Designing a nanobody against YsiG

A glutamate on a helix sits at the centre of this site on UPF0213 protein YsiG, from Lactococcus lactis subsp. lactis, where the nanobody's CDR2 and CDR3 loops meet. Nothing here rests on measurement; every structure and every effect on binding is predicted.

Target sequence: MNQYFTYILQCSDKTLYCGYTTDLEKRLATHNSGKGAKYTKTRLPVKLLASVDFDNKNDAMSCEWWFKHKLVRKQKLSLIKNDLIKEKFIEYLELKQKKNIHLK

Starting nanobody: ELQLVESGGGLVQAGGSLTVSCAASGFTISDYSMGWSRQAPGKERELVAMIFTDGEALYADTVEGRFTISRDNAKNTLYLQMNSLKPEDTAMYYCVAREYRRGVGISGVPSYWGQGTQVTVSG

Computed backbone of the complex, before any changes:
């Protein structure tokens, strides 16, 4: 089964980084080696706070975009704490983007 | 056996209010994201409100400010309070419960539906 992840890291300065990957362990190691992203390489070490898995790339990338652009810090932390990232992303698409994603 | 049974629909004048209810059995509603969908004749079914396990709600723009979703965990019952009703709110209203399984995409999320209750807004 192919897995596609939206993931959230806590950086050393307590800020959050959101990204996309197909391999969480490899991506985390790449970040902590200083070769991950410009934002995280000056804020090491980073640790994984949450991840959301999908069966396709587009959903995971859309979830990443939504998390980065539609939420403020308080909302992001609440979603992580309550494990509601997937749920609220999916229902945001249906309710606010007016997509009929649950027609089954 | 899992059941969702809606009630409280009826005929109401434009500008009026109505509350519909969804009694759940066979599962605990506070463990699920619960919502209300509606389907008007000749139109696609559309989600109008969702309440999540943390108690927060999200609404379609067409109903935000007029509709309020809530639940009574002791009665295992979901509610939709509809105010300032318009003729375009006329629809069959369905209670829905959703499971967000690991590894599935957006289109693969299972939904469990009630039989619906009719709301007709005249006027």
């Amino acid at each position: 089964m192919n897995q596609y992840f939206t993931y959230i890291l806590q950086c050393s300065d307590k800020t959050l980084y959101c990204g996309y990957t197909t391999d969480l362990e490899k991506r985390l190691a790449t970040h902590n080696s200083g070769k991950g992203a410009k934002y995280t390489k000056t804020r090491l070490p980073v640790k994984l706070l949450a991840s959301v898995d999908f069966d396709n790339k587009n959903d995971a990338m859309s979830c990443e975009w939504w998390f980065k652009h539609k939420l403020v810090r308080k909302q992001k932390l609440s979603l992580i704490k309550n494990d509601l990232i997937k749920e609220k992303f999916i229902e945001y698409l249906e309710l606010k983007q007016k997509k009929n994603i649950h027609l089954k | 056996e899992l059941q969702l049974v809606e009630s409280g629909g009826g005929l109401v004048q434009a500008g009026g209010s109505l509350t519909v209810s969804c009694a759940a059995s066979g599962f605990t509603i506070s463990d699920y994201s619960m919502g209300w969908s509606r389907q008007a004749p000749g139109k696609e079914r559309e989600l109008v409100a969702m309440i999540f396990t943390d108690g927060e709600a999200l609404y379609a723009d067409t109903v935000e400010g007029r509709f309020t979703i809530s639940r009574d965990n002791a009665k295992n019952t979901l509610y939709l309070q509809m105010n300032s009703l318009k003729p375009e709110d006329t629809a069959m209203y369905y209670c829905v419960a959703r499971e967000y399984r690991r590894g599935v995409g957006i289109s693969g999320v299972p939904s469990y539906w009630g039989q619906g209750t009719q709301v007709t807004v005249s006027g």

Numbering is sequential along each chain, with no antibody scheme. The central glutamate is target E91, contacted by binder M50, F52, L58, R98 and Y100. Binder acids form salt bridges with target K88 and K96, while the CDR3 backbone hydrogen-bonds to target D53, D55, D59 and K86. Each variant is built on the reference, the best design so far, and compared with it.

Q: Would you keep or drop the variant with L58K and G105H?

A: Drop it; predicted binding suffers greatly. In the reference, CDR2's L58 lies against target E91, Y92, L95 and K96, and the backbone of CDR3's G105 bonds to target D55. The variant has no reliable placement. Lysine may be repelled by target K96, or histidine may crowd the loop.

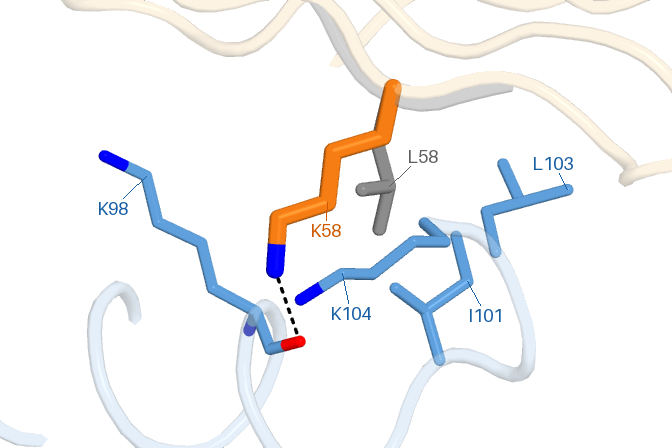
L58K near target K98, I101, L103 and K104, with the old binder overlaid on the new pose (old side chain gray, new orange, target blue). Throughout, dashed lines are the polar contacts of just the one model drawn; the text counts only contacts that most of the models share.

Q: True or false: the variant with R98K, Y100L, I106Q and S107A is predicted to bind less tightly than the reference.

A: True, by a wide margin. In CDR3, R98 pairs with target E91 and E94, Y100 covers target E87, I90 and E91, and I106 meets hydrophobic target F89, L93 and I101. S107 only grazes the target. The variant docks unconvincingly, and no one mutation can be blamed.

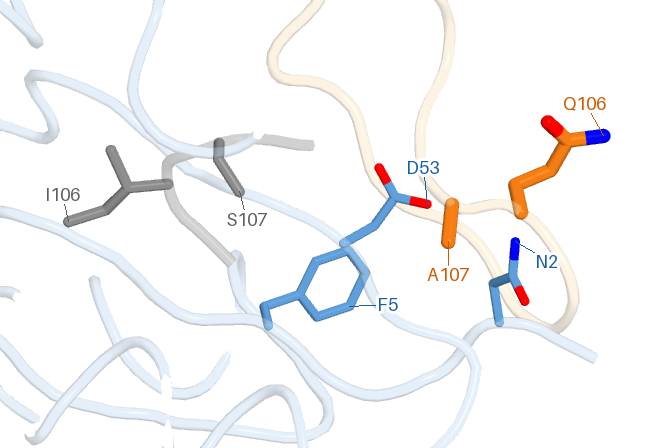
I106Q and S107A, binders overlaid, near target N2, F5 and D53.

Q: Suppose E56D, Y100F, G105S and V109I are introduced. What happens to binding?

A: It is predicted to weaken sharply, leaving the binding position uncertain. In the reference, E56 pairs with target K88 and V109 touches target I90. The mutations look mild, but phenylalanine lacks the hydroxyl with which Y100 can bond to target E91, and serine restricts the backbone more than glycine. Either might matter.

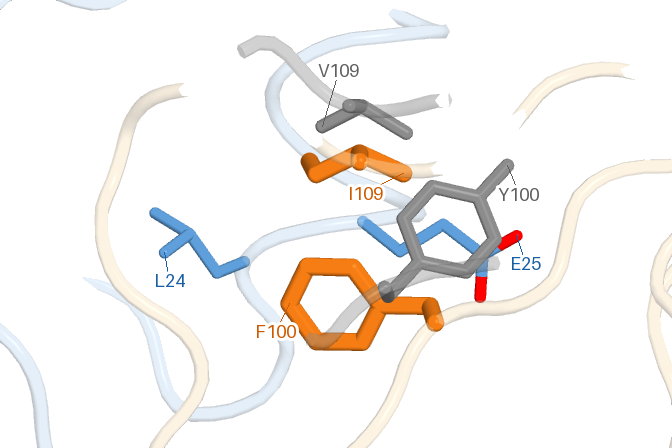
Y100F and V109I, binders overlaid, near target L24 and E25.

Q: How does the variant with V104T and G105S stack up against the reference?

A: Behind it in predicted binding. T104 keeps the backbone bond to target K86, while S105 touches and hydrogen-bonds to target D55 in place of glycine's backbone bond. Contacts appear with target F54 and H102, but binder L58, R101 and R102 lose their links to target K96, K86 and D53, respectively. The loop may be shifting to fit serine.

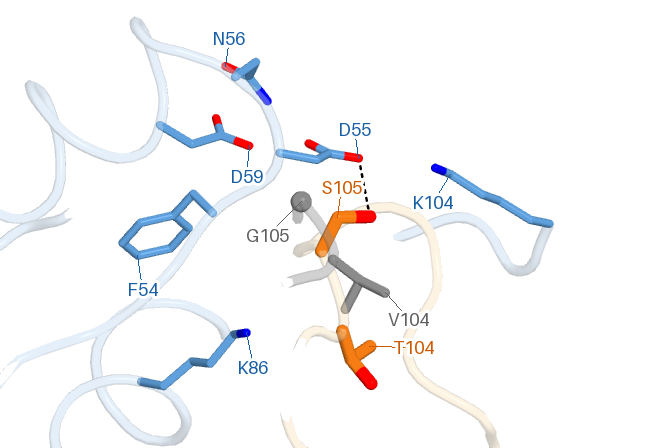
G105S and V104T with target F54, D55, N56, D59, K86 and K104.

Q: Do F52V and S107D make the binder stick better?

A: No, predicted binding is far worse. The CDR2 ring of F52 spans target E87, K88 and E91, a stretch valine is probably too short to cover. S107D also adds charge to a loop near target acids. No trustworthy complex emerges to tell these explanations apart.

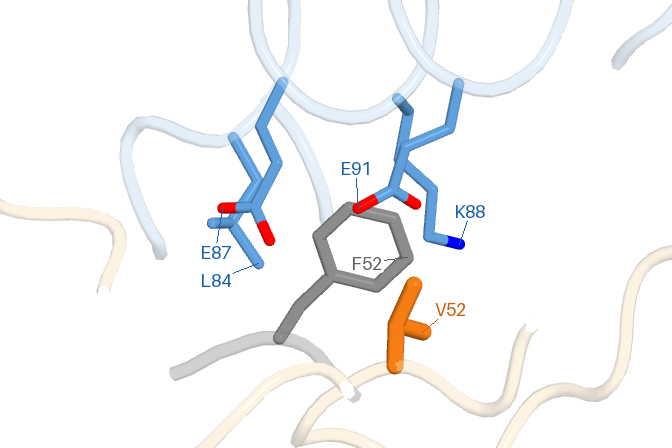
F52V with target L84, E87, K88 and E91.

Q: Would you keep or drop a variant carrying F52H and V104E?

A: Drop it; computed binding falls steeply. Histidine offers the helix a smaller, more polar ring than F52. V104 bonds to target K86 through its backbone, and a glutamate there might be repelled by target D55. Both ideas are inferences, since the new contacts are unresolved.

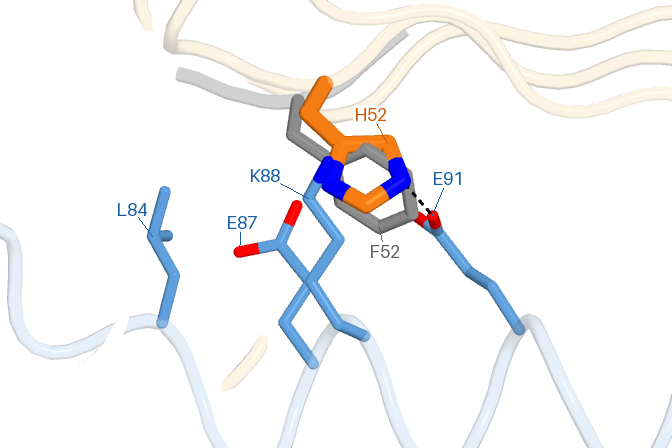
F52H with target L84, E87, K88 and E91.

Q: True or false: E56D, Y100L, G105S and I106R together loosen predicted binding.

A: True, and greatly. Leucine has neither the ring nor the hydroxyl of Y100, and arginine brings charge to the hydrophobic patch that I106 covers. Either could explain why the variant settles into no dependable position.

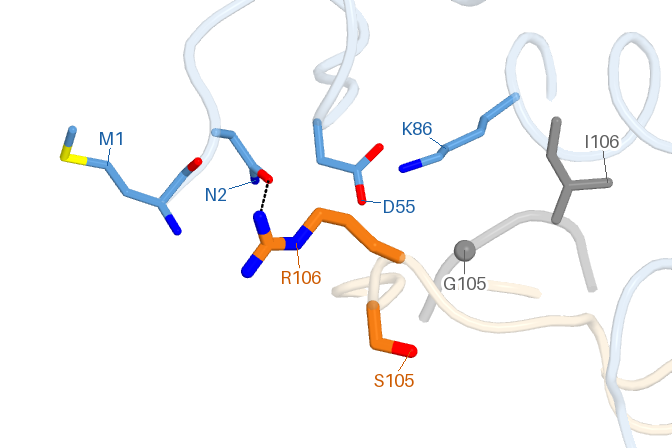
I106R and G105S, binders overlaid, near target M1, N2, D55 and K86.

Q: Suppose only Y100L and I106Q are introduced. What happens to binding?

A: It is expected to weaken severely, again without a credible complex. This pair suffices without R98K and S107A. The cause may be lost tyrosine contacts around target E91, a polar amide beside target F89 and L93, or both. The starting design remains the reference.

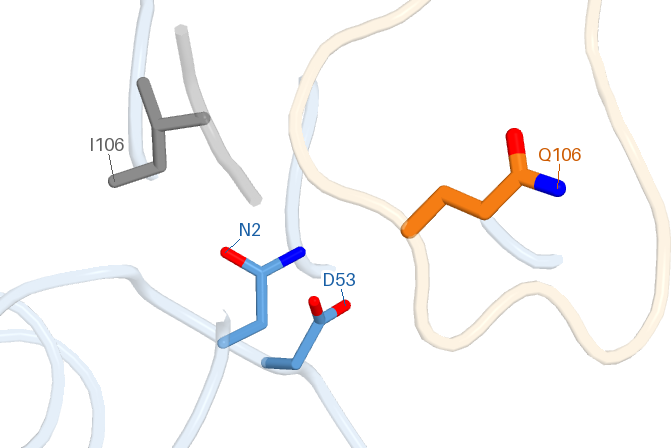
I106Q, binders overlaid, near target N2 and D53.

Q: How does the variant with M50V and I106A compare with the reference?

A: Ahead in predicted binding, so it becomes the reference. V50 in CDR2 touches target E91 and L95 as methionine does. A106 keeps the backbone bond to target D59 but gives up isoleucine's packing, and framework E44 loses its bond to target N100. These contacts do not explain the gain.

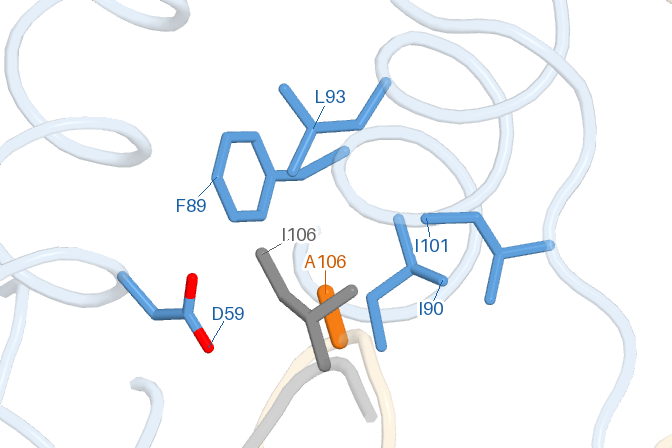
I106A with target D59, F89, I90, L93 and I101.

Q: In your view, do V50M and P110I help the binder hold on?

A: Yes, modelled binding improves, and both carry forward. M50 retains the contacts with target E91 and L95. Binder V104 now rests against target D55, while E56 loses its bridge to target K88. Neither residue at CDR3 position 110 steadily touches the target, so replacing proline may act through loop shape.

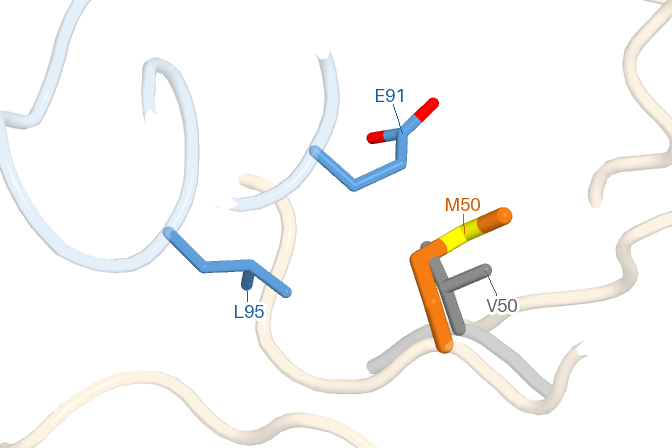
V50M with target E91 and L95.

Q: Would you keep or drop the variant with M50V and V104S?

A: Either way; predicted binding hardly shifts, and the reference stands. V50 keeps methionine's partners. S104 preserves the backbone bond to target K86 without valine's packing against target D55, and binder R98 stops packing against target E91. Those lost contacts appear dispensable here.

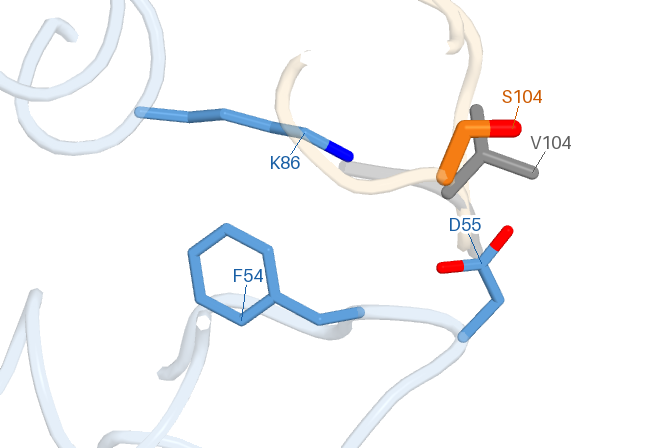
V104S with target F54, D55 and K86.

Q: True or false: the variant with M50V, E56D, V104S and G108D is predicted to bind less tightly than the reference.

A: False; it is predicted to bind more tightly and becomes the reference. Since M50V and V104S together are neutral, the gain probably involves the other mutations. D56 forms a salt bridge with target K88, which E56 only brushes. That may outweigh two apparent costs: D108 sits near like-charged target D55, where glycine makes no lasting contact, and binder R98 loses its bridge to target E94.

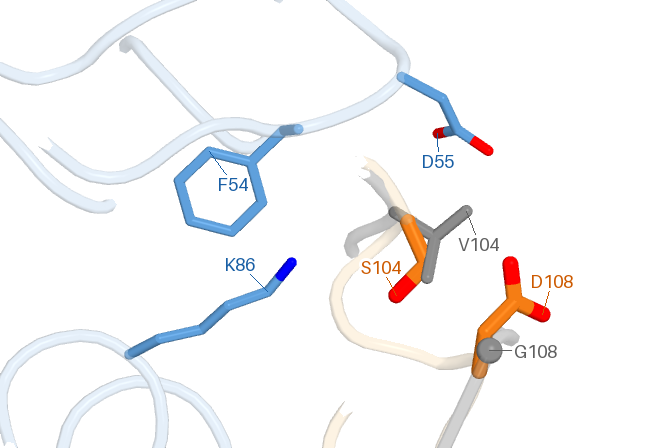
V104S and G108D with target F54, D55 and K86.

Q: Suppose L58W and R101Y are introduced. How does binding respond?

A: It is predicted to weaken, so neither is kept. Y101 preserves the backbone bond to target K86. W58 gains target K88 but leaves K96, while binder V50 loses target L95 and F52 loses target E87. The bulky ring may displace CDR2, at a cost that new framework contacts with target K98 and H102 do not repay.

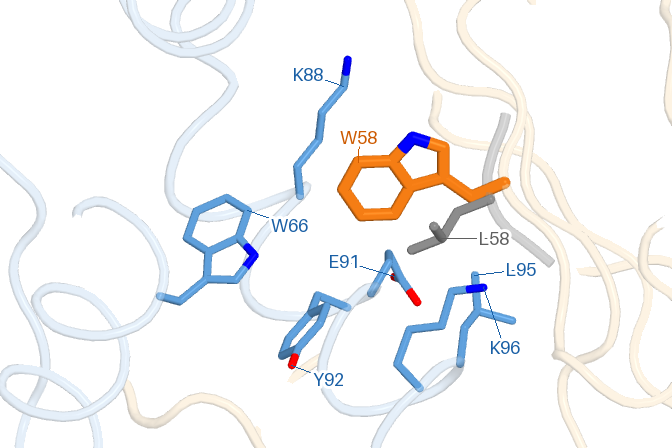
L58W with target W66, K88, E91, Y92, L95 and K96.

Q: How does the variant with F52W, D54Q, Y59I and S107E stack up?

A: Far behind the reference in predicted binding, with no convincing fit. Glutamine cannot reproduce D54's salt bridge to target K88, and tryptophan may overfill F52's space. Y59 bonds to target K96 through its backbone and S107 has no stable partner, making them less obvious suspects.

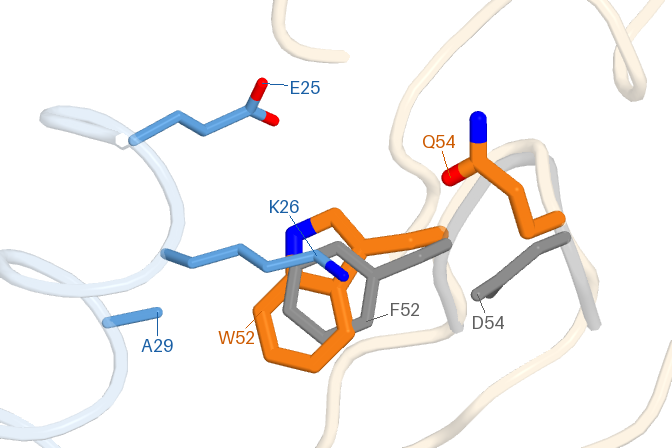
F52W and D54Q, binders overlaid, near target E25, K26 and A29.

Q: Do S104K and A106I make the binder stick better?

A: No, computed binding stays roughly level, and the reference is unchanged. Both backbone bonds, to target K86 and D59, persist. I106 adds packing against target F89, I90 and L93, but binder R45 comes near like-charged target K104. More contact need not bring a net gain.

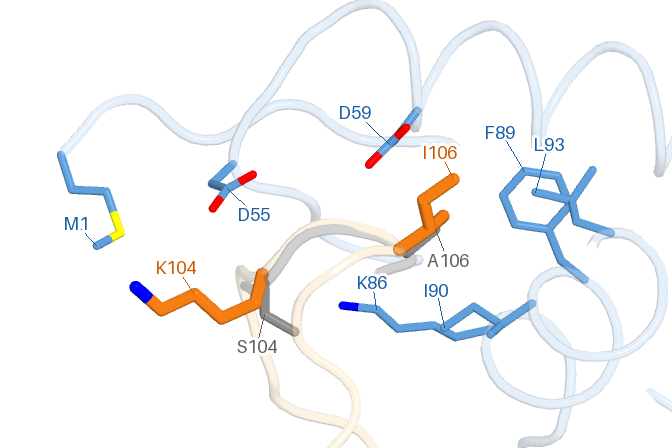
A106I and S104K with target M1, D55, D59, K86, F89, I90 and L93.

The best design overall carries M50V, E56D, V104S, I106A, G108D and P110I. Its interface is modelled with confidence, and it is predicted to bind far better than the start.

Final nanobody: ELQLVESGGGLVQAGGSLTVSCAASGFTISDYSMGWSRQAPGKERELVAVIFTDGDALYADTVEGRFTISRDNAKNTLYLQMNSLKPEDTAMYYCVAREYRRGSGASDVISYWGQGTQVTVSG

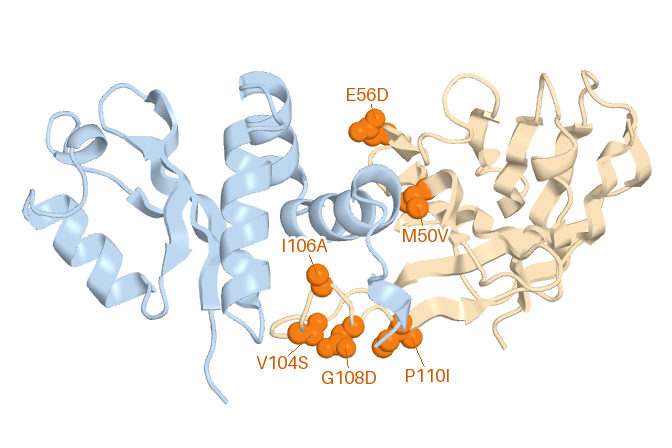
The final complex, with the target pale blue, the binder pale orange and side chains that differ from the start as orange spheres.

The predictions favor a binder that covers the helix around target E91 with aromatic F52 and Y100, medium-sized hydrophobic L47 and L58, and valine or methionine at 50. Complementary charges surround this patch: binder D54 and D56 meet target K88, D61 and E64 meet target K96, and R98 meets target E91.

The CDR3 tip appears to work mainly through its backbone, with glycine favored at 105. Valine, serine or lysine is tolerated at 104, and alanine or isoleucine at 106, while D108 and I110 accompany predicted gains. The predictions discourage replacing F52, Y100 or G105, and placing lysine or tryptophan at 58, glutamate at 104, or long polar side chains at 106, although each warning comes from variants with several mutations.